# A nanobody against a Lysobacter DUF4189 protein

The surface covered by the nanobody is built mainly from β-strands, with adjoining loops and part of a helix at its edges. It belongs to a DUF4189 domain-containing protein from an unclassified Lysobacter, and the sequence shown may be a single domain. Nothing here is measured: the structures are predicted, and every statement about binding is inferred from them.

Target: MGAPSAGQPSQPRGPQWQSRFGAMSIDYTRGKLGTASNMANTRKAEKAAIAQCRANGGDDSSCKKNLLSWGNGCGVVAWGASFAAMRSGASVDAAAGEALQVCGQNTGDCQIYYSGCSYPVQY

Starting nanobody: EVQLVESGGGLVQPGGSLRLSCVGSGRNSNLVNSGWYRQAPGQEPEFLARIYFLGRTDYADSVKGRFTISRDLAKSTVYLQMDYLKPEDTAVYYCNADSFYSPNPAWGQGTQVTVSS

Computed backbone of the complex, before any changes:
């Protein structure tokens, strides 16, 4: 009996969301960055970022070692005179604020040199 | 790709100083690994100095103590300060640099340095 529940709220069905994932990989010795956005899962994002880091001239072991992934948000790279920081957050501003703070605690001249977002998609 | 333009060369007396600049522009102009080279006519190119992504530097023995590489990340610029110049330093000076996204460095067109009395 699928009777309407008089005690249950009659709520419209909410939006349907699909998570999206991103990743960054960096070779700190050679200064090579690989990135991926809007991937279906973390594993795909990480593999794509590592592959791009290598394609851009990064060393395989460094590209695999220095990896950051996130879901439904943004990643950034801050870079200064003698330090770089990778951070993620719910927005570019949130990730950038943290990345610049960490970078600035370690060196001067810090700025954002990459940002990329992988927000959930609605269907 | 990054494009590089050197400047600051010229004629200088022995013992003098010059500061060369290498400005990066274009797509992906972040100079993550930059170096200076020189070539006199009829000679092989000579490495002089390099600055790496996180600021470490290397120098050729022939210029150590006289030349200093530095950079300004916000201006996408790499510098070579050259002190105590000698006639043997006469050459065309080239910079190279790569970016986060390129496996091969770009080269500038060069700037002439002439040291003579």

Numbering runs sequentially along each chain and follows no antibody scheme. The binder's CDR3 lies along target K32 and L33, while CDR1, CDR2 and part of the framework gather around target W79. Each variant is built on and compared with the baseline, the best design up to that point.

## S99->R

Against the target, S99->R makes for a far worse predicted binder. In CDR3, S99 forms a backbone hydrogen bond to target K32, whereas the arginine variant has no reliable placement. A long, positive side chain may be unwelcome so near a lysine.

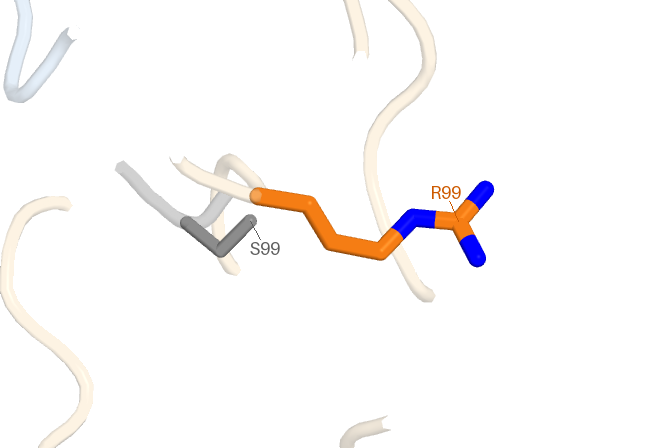
The S99->R site, with no target residue near enough to draw; close-ups show old side chains in gray, new ones in orange and target residues in blue. In every panel, a dashed line is a polar contact in that particular model; a bond that most other predictions lack is treated as absent in the text.

## L54->Q and F100->L

With L54->Q and F100->L, binding is expected to fall far below the baseline. L54 in CDR2 rests against target Y28, S82 and F83. F100 in CDR3 pairs its backbone with target L33 and lays its ring against L33, W79 and Y113. The variant cannot be docked with confidence. Both substitutions reduce nonpolar surface, but their effects cannot be separated here.

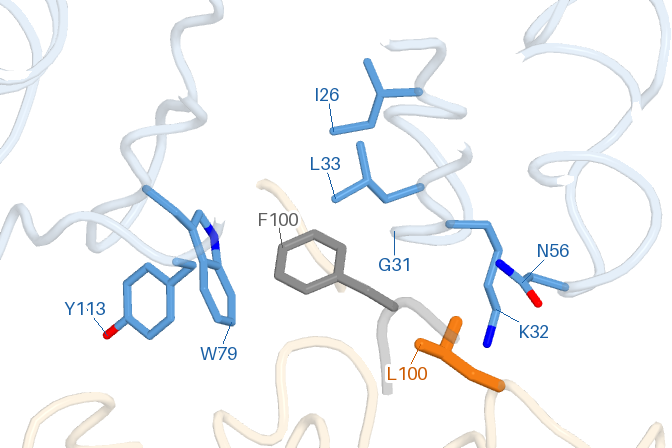
F100->L overlaid on the earlier pose, near target L33, W79 and Y113.

## F100->L

With F100->L alone, predicted affinity falls steeply, and again no dependable complex emerges. Leucine is hydrophobic but lacks the broad, flat ring that probably suits target W79 and Y113.

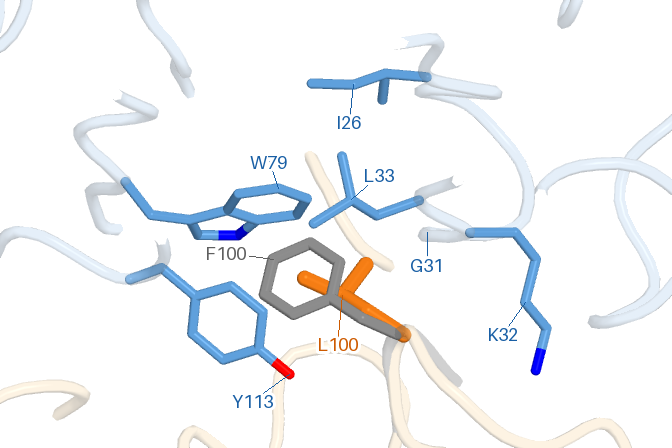
F100->L beside target L33, W79 and Y113.

## S99->T

The S99->T variant is predicted to perform better and becomes the baseline. Threonine keeps the backbone hydrogen bond to target K32 and adds no contact. Its β-branched side chain may steady an extended CDR3 backbone, although the contacts themselves do not explain the gain.

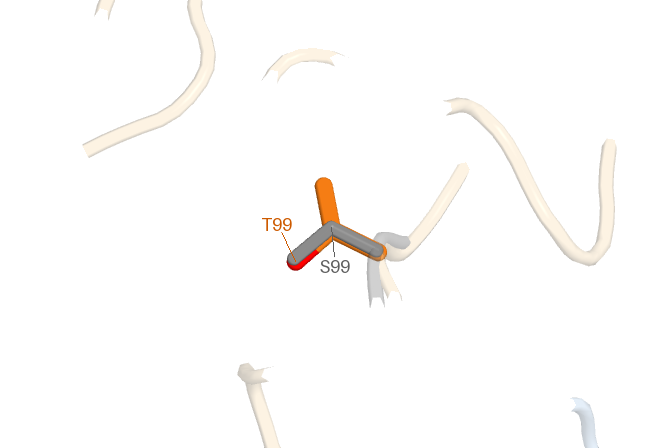
S99->T, with no target residue near enough to draw.

## F100->S

Under F100->S, predicted affinity goes down sharply. Serine makes hydrogen bonds to target Y113 and the G31 backbone, but gives up the backbone pairing with L33 and the ring's contacts with G31, L33, W79 and Y113. Binder N30 and L73 gain contacts, while binder F53 leaves target I26. The new polar bonds apparently cannot repay the lost packing.

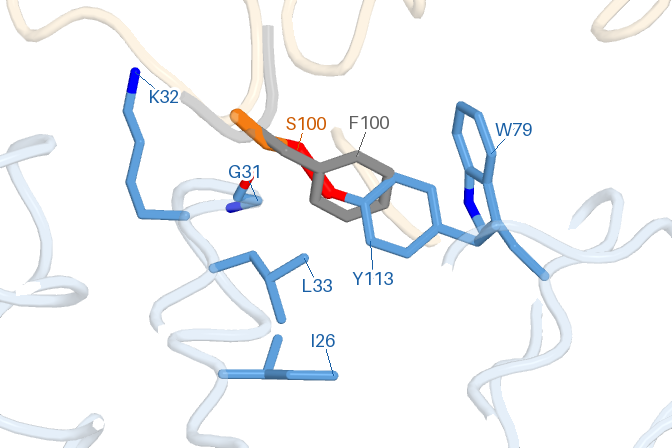
F100->S among target G31, L33, W79 and Y113.

## L54->F and T99->S

Together, L54->F and T99->S make for a far worse predicted binder. The first enlarges the CDR2 residue facing target Y28, S82 and F83, and the second undoes the threonine beside target K32. No trustworthy pose results. Since the starting design docks with serine, suspicion falls on phenylalanine, though it is not isolated.

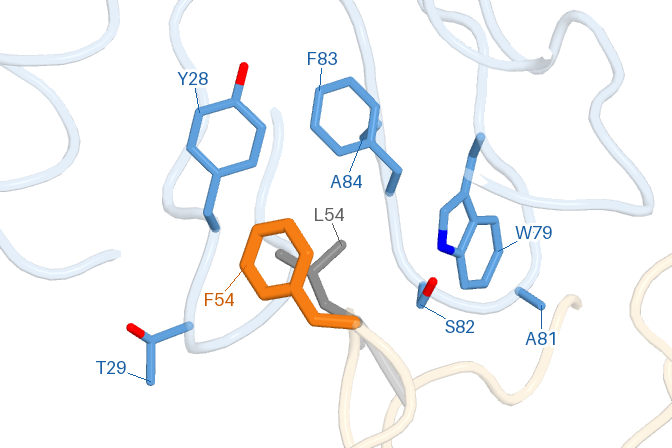
L54->F overlaid on the earlier pose, near target Y28, S82 and F83.

## F100->I and P103->Q

Once F100->I and P103->Q are introduced, binding is expected to decrease greatly. Isoleucine removes the ring lying against target L33, W79 and Y113. Glutamine replaces a rigid CDR3 proline that grazes target A55, N56 and G57. The binder's position becomes uncertain, and either lost packing or a looser loop could be responsible.

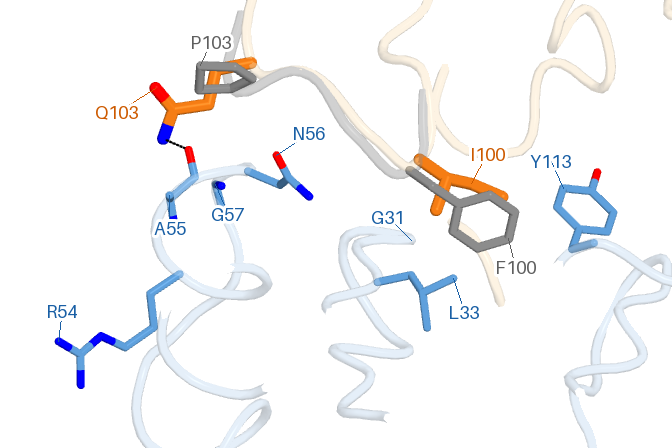
F100->I and P103->Q with target L33, N56 and Y113.

## N30->I and Y101->F

With N30->I and Y101->F, predicted affinity rises, and both are carried forward. In CDR1, N30 touches target Y113, while isoleucine also reaches W79. In CDR3, Y101 touches target L33, while phenylalanine also meets Y114. Both replace polar groups with nonpolar surface beside aromatic rings, a plausible source of the gain, but neither can be credited alone.

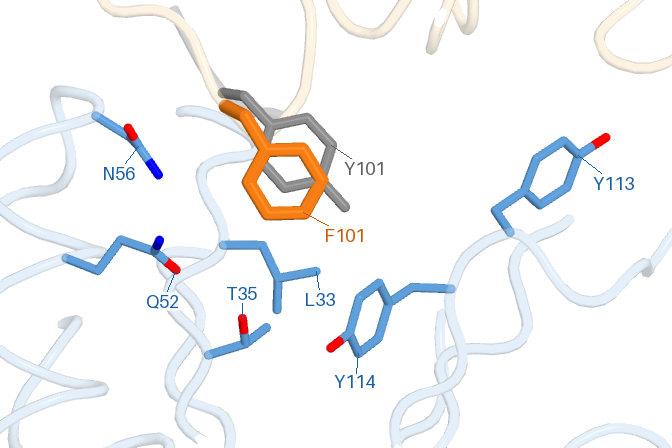
Y101->F near target L33 and Y114.

## L54->F and G55->L

The variant with L54->F and G55->L is predicted to perform far worse than the baseline. Phenylalanine keeps leucine's partners and adds target A84, while the new leucine presses against target A81, which glycine only brushes. Binder R71 and F100 gain contacts, but binder F53 loses target A84 and binder F101 loses target Y114. Extra bulk in CDR2 may disturb the fit.

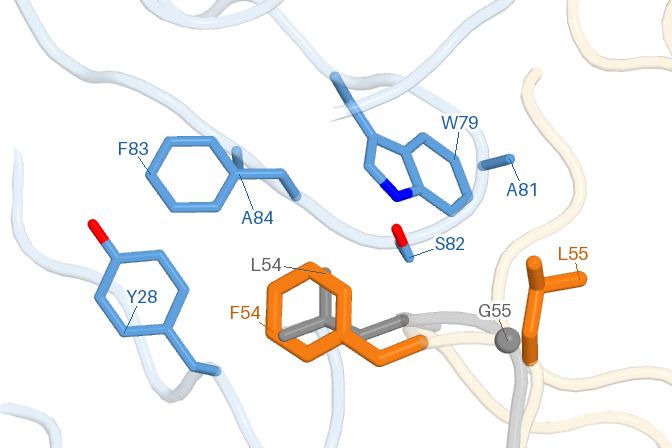
L54->F and G55->L beside target Y28, A81, S82, F83 and A84.

## G55->M

Under G55->M, predicted affinity goes down steeply. Methionine reaches beyond glycine's light touch on target A81 to lie against both A81 and S82, and framework R71 gains contact with target W79. More contact evidently does not help. The CDR2 turn may need the backbone freedom of glycine, which would also fit the leucine result.

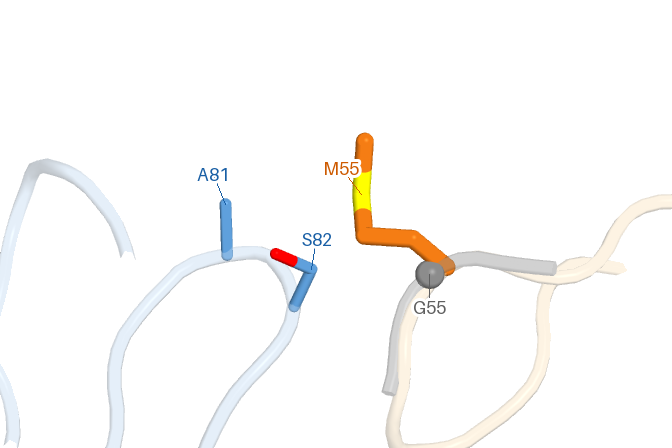
G55->M against target A81 and S82.

## F100->L with I30 and F101 present

On this baseline, F100->L makes for a far worse predicted binder. Leucine retains both the backbone pairing and the side-chain contact with target L33, but no longer reaches W79. That points to the tryptophan contact as a likely reason for preferring phenylalanine.

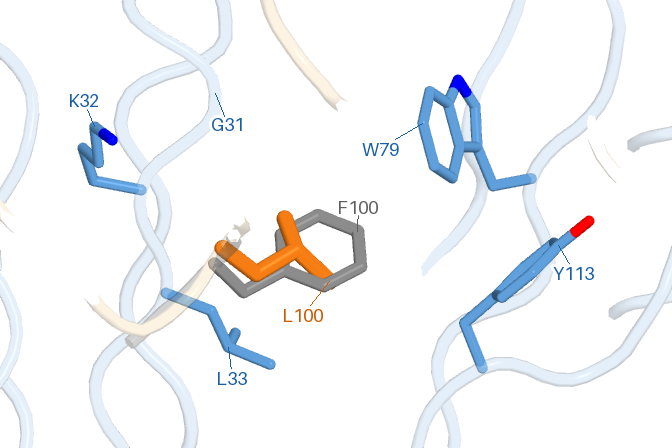
F100->L with target L33, W79 and Y113.

## Y52->V

With Y52->V, binding is expected to increase, and valine joins the baseline. Neither residue at this CDR2 position makes a lasting contact with the target, so the contacts offer no explanation. An indirect effect on the neighboring binder residues F53 and L54 is possible.

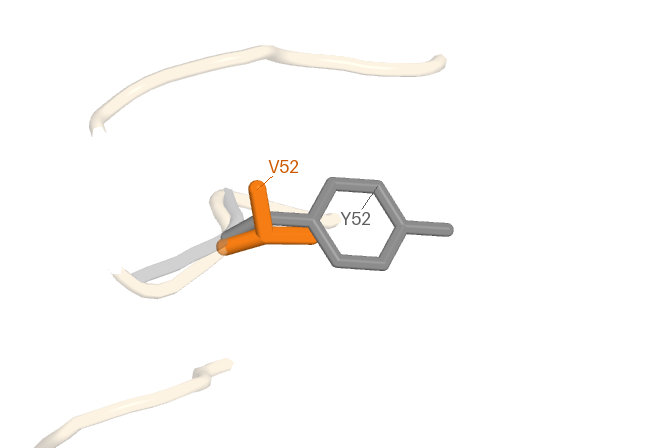
Y52->V, with no target residue near enough to draw.

## N33->Y and P103->N

With N33->Y and P103->N, predicted affinity falls. In CDR1, N33 hydrogen-bonds to the backbone of target R30, whereas tyrosine only skims T29 and R30. Asparagine at 103 keeps proline's contact with target N56. Binder R71 gains a hydrogen bond to the target A81 backbone, but binder F100 loses target W79. Either lost interaction could matter, and neither substitution is isolated.

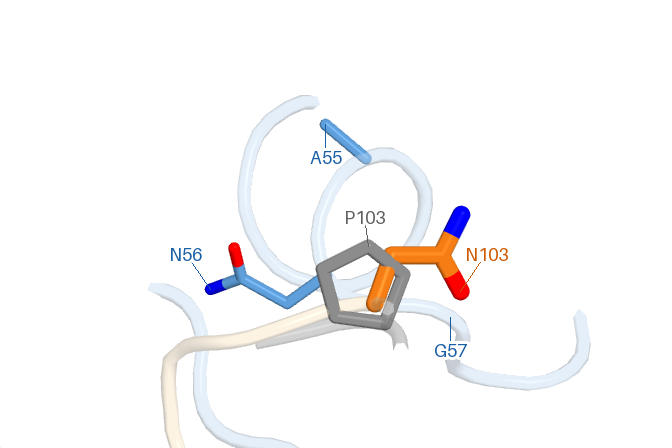
P103->N beside target A55, N56 and G57.

## I30->N and L54->F

The variant with I30->N and L54->F is predicted to perform far worse than the baseline. Asparagine keeps target Y113 but surrenders W79. Phenylalanine again adds target A84, and binder R71 bonds to the target A81 backbone. Every variant containing L54->F fares badly, though always alongside another substitution.

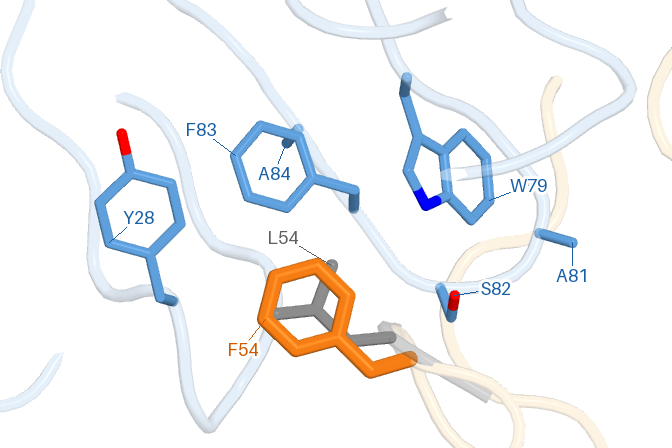
L54->F among target Y28, S82, F83 and A84.

## F101->T

Under F101->T, predicted affinity goes down. The ring spans target L33 and Y114, while threonine leaves both and touches N56 on the helix. A small polar side chain seems unable to cover this hydrophobic patch.

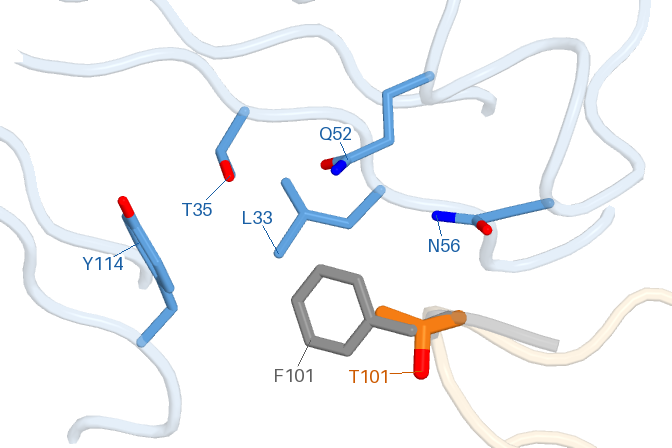
F101->T with target L33, N56 and Y114.

## F100->L with V52 present

Here F100->L makes for a worse predicted binder, though by a smaller margin than before. Leucine again holds target L33 and misses W79. Binder V32 also loses target G31, and binder F101 loses target Y114, suggesting that the ring helps seat other parts of the interface.

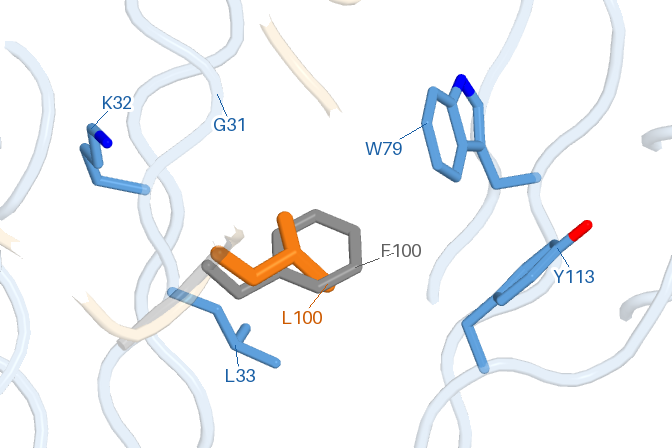
F100->L near target G31, L33 and W79.

## F53->Y

With F53->Y, binding is expected to fall far below the baseline. F53 in CDR2 nestles among target I26, Y28, G31, W79 and A84. Tyrosine preserves the backbone hydrogen bond to W79 but loses I26 and A84, and binder F101 parts from target Y114. The pocket probably has neither room nor a partner for the added hydroxyl.

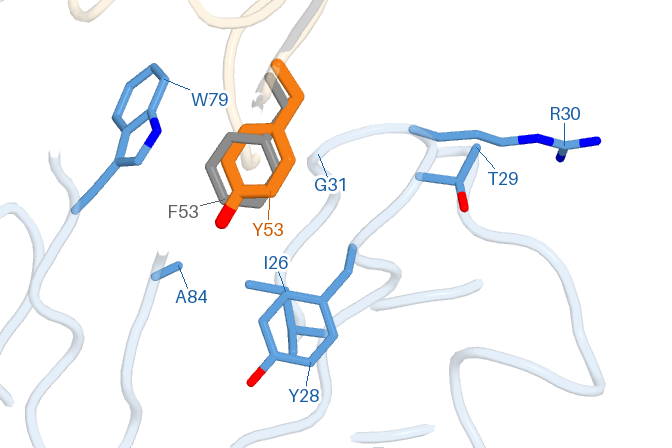
F53->Y among target I26, Y28, G31, W79 and A84.

## S102->A

With S102->A, predicted affinity stays about where it was, and the baseline keeps serine. Both residues at this CDR3 position make a backbone hydrogen bond to target K32, so the hydroxyl appears dispensable.

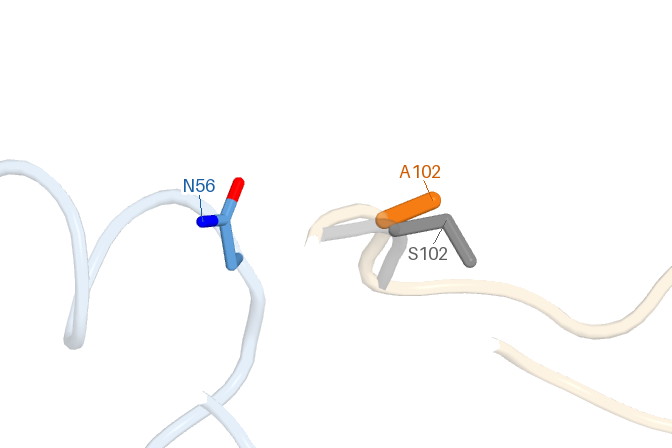
S102->A near target N56.

## The resulting design

The best design carries N30->I, Y52->V, S99->T and Y101->F. It is predicted to bind far better than the starting nanobody, with a confidently modelled interface.

Final nanobody: EVQLVESGGGLVQPGGSLRLSCVGSGRNSILVNSGWYRQAPGQEPEFLARIVFLGRTDYADSVKGRFTISRDLAKSTVYLQMDYLKPEDTAVYYCNADTFFSPNPAWGQGTQVTVSS

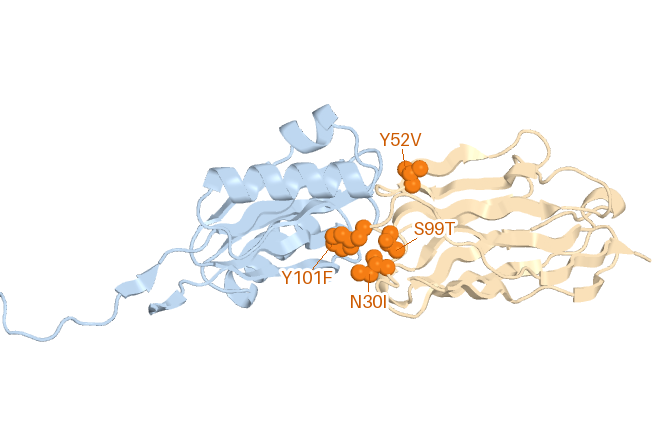
The final complex, with the target pale blue, the binder pale orange and the substituted side chains as orange spheres.

## What the target asks of a binder

The predictions favor nonpolar side chains of the right shape around target W79. Binder positions 53 and 100 both call for phenylalanine: tyrosine fares badly at the first, and leucine and serine at the second. Isoleucine at 30 and phenylalanine at 101, favored as a pair, extend this cover across target W79, Y113, L33 and Y114, with binder V32, L54 and L73 completing it.

Polar contacts in the modelled interface include the salt bridge from binder D98 to target K32, the bond from binder N33 to the target R30 backbone, and CDR3 backbone bonds to target K32 and L33. The predictions prefer threonine at binder position 99 and valine at 52, and accept serine or alanine at 102.

They argue against arginine at 99, threonine at 101 and a bulky replacement for binder G55. Phenylalanine at 54 and changes to binder N33 or P103 also look unpromising, although these appear only in combinations. On this surface, added contacts are no guarantee of better predicted binding, and keeping the binder's aromatic rings seated appears to matter more.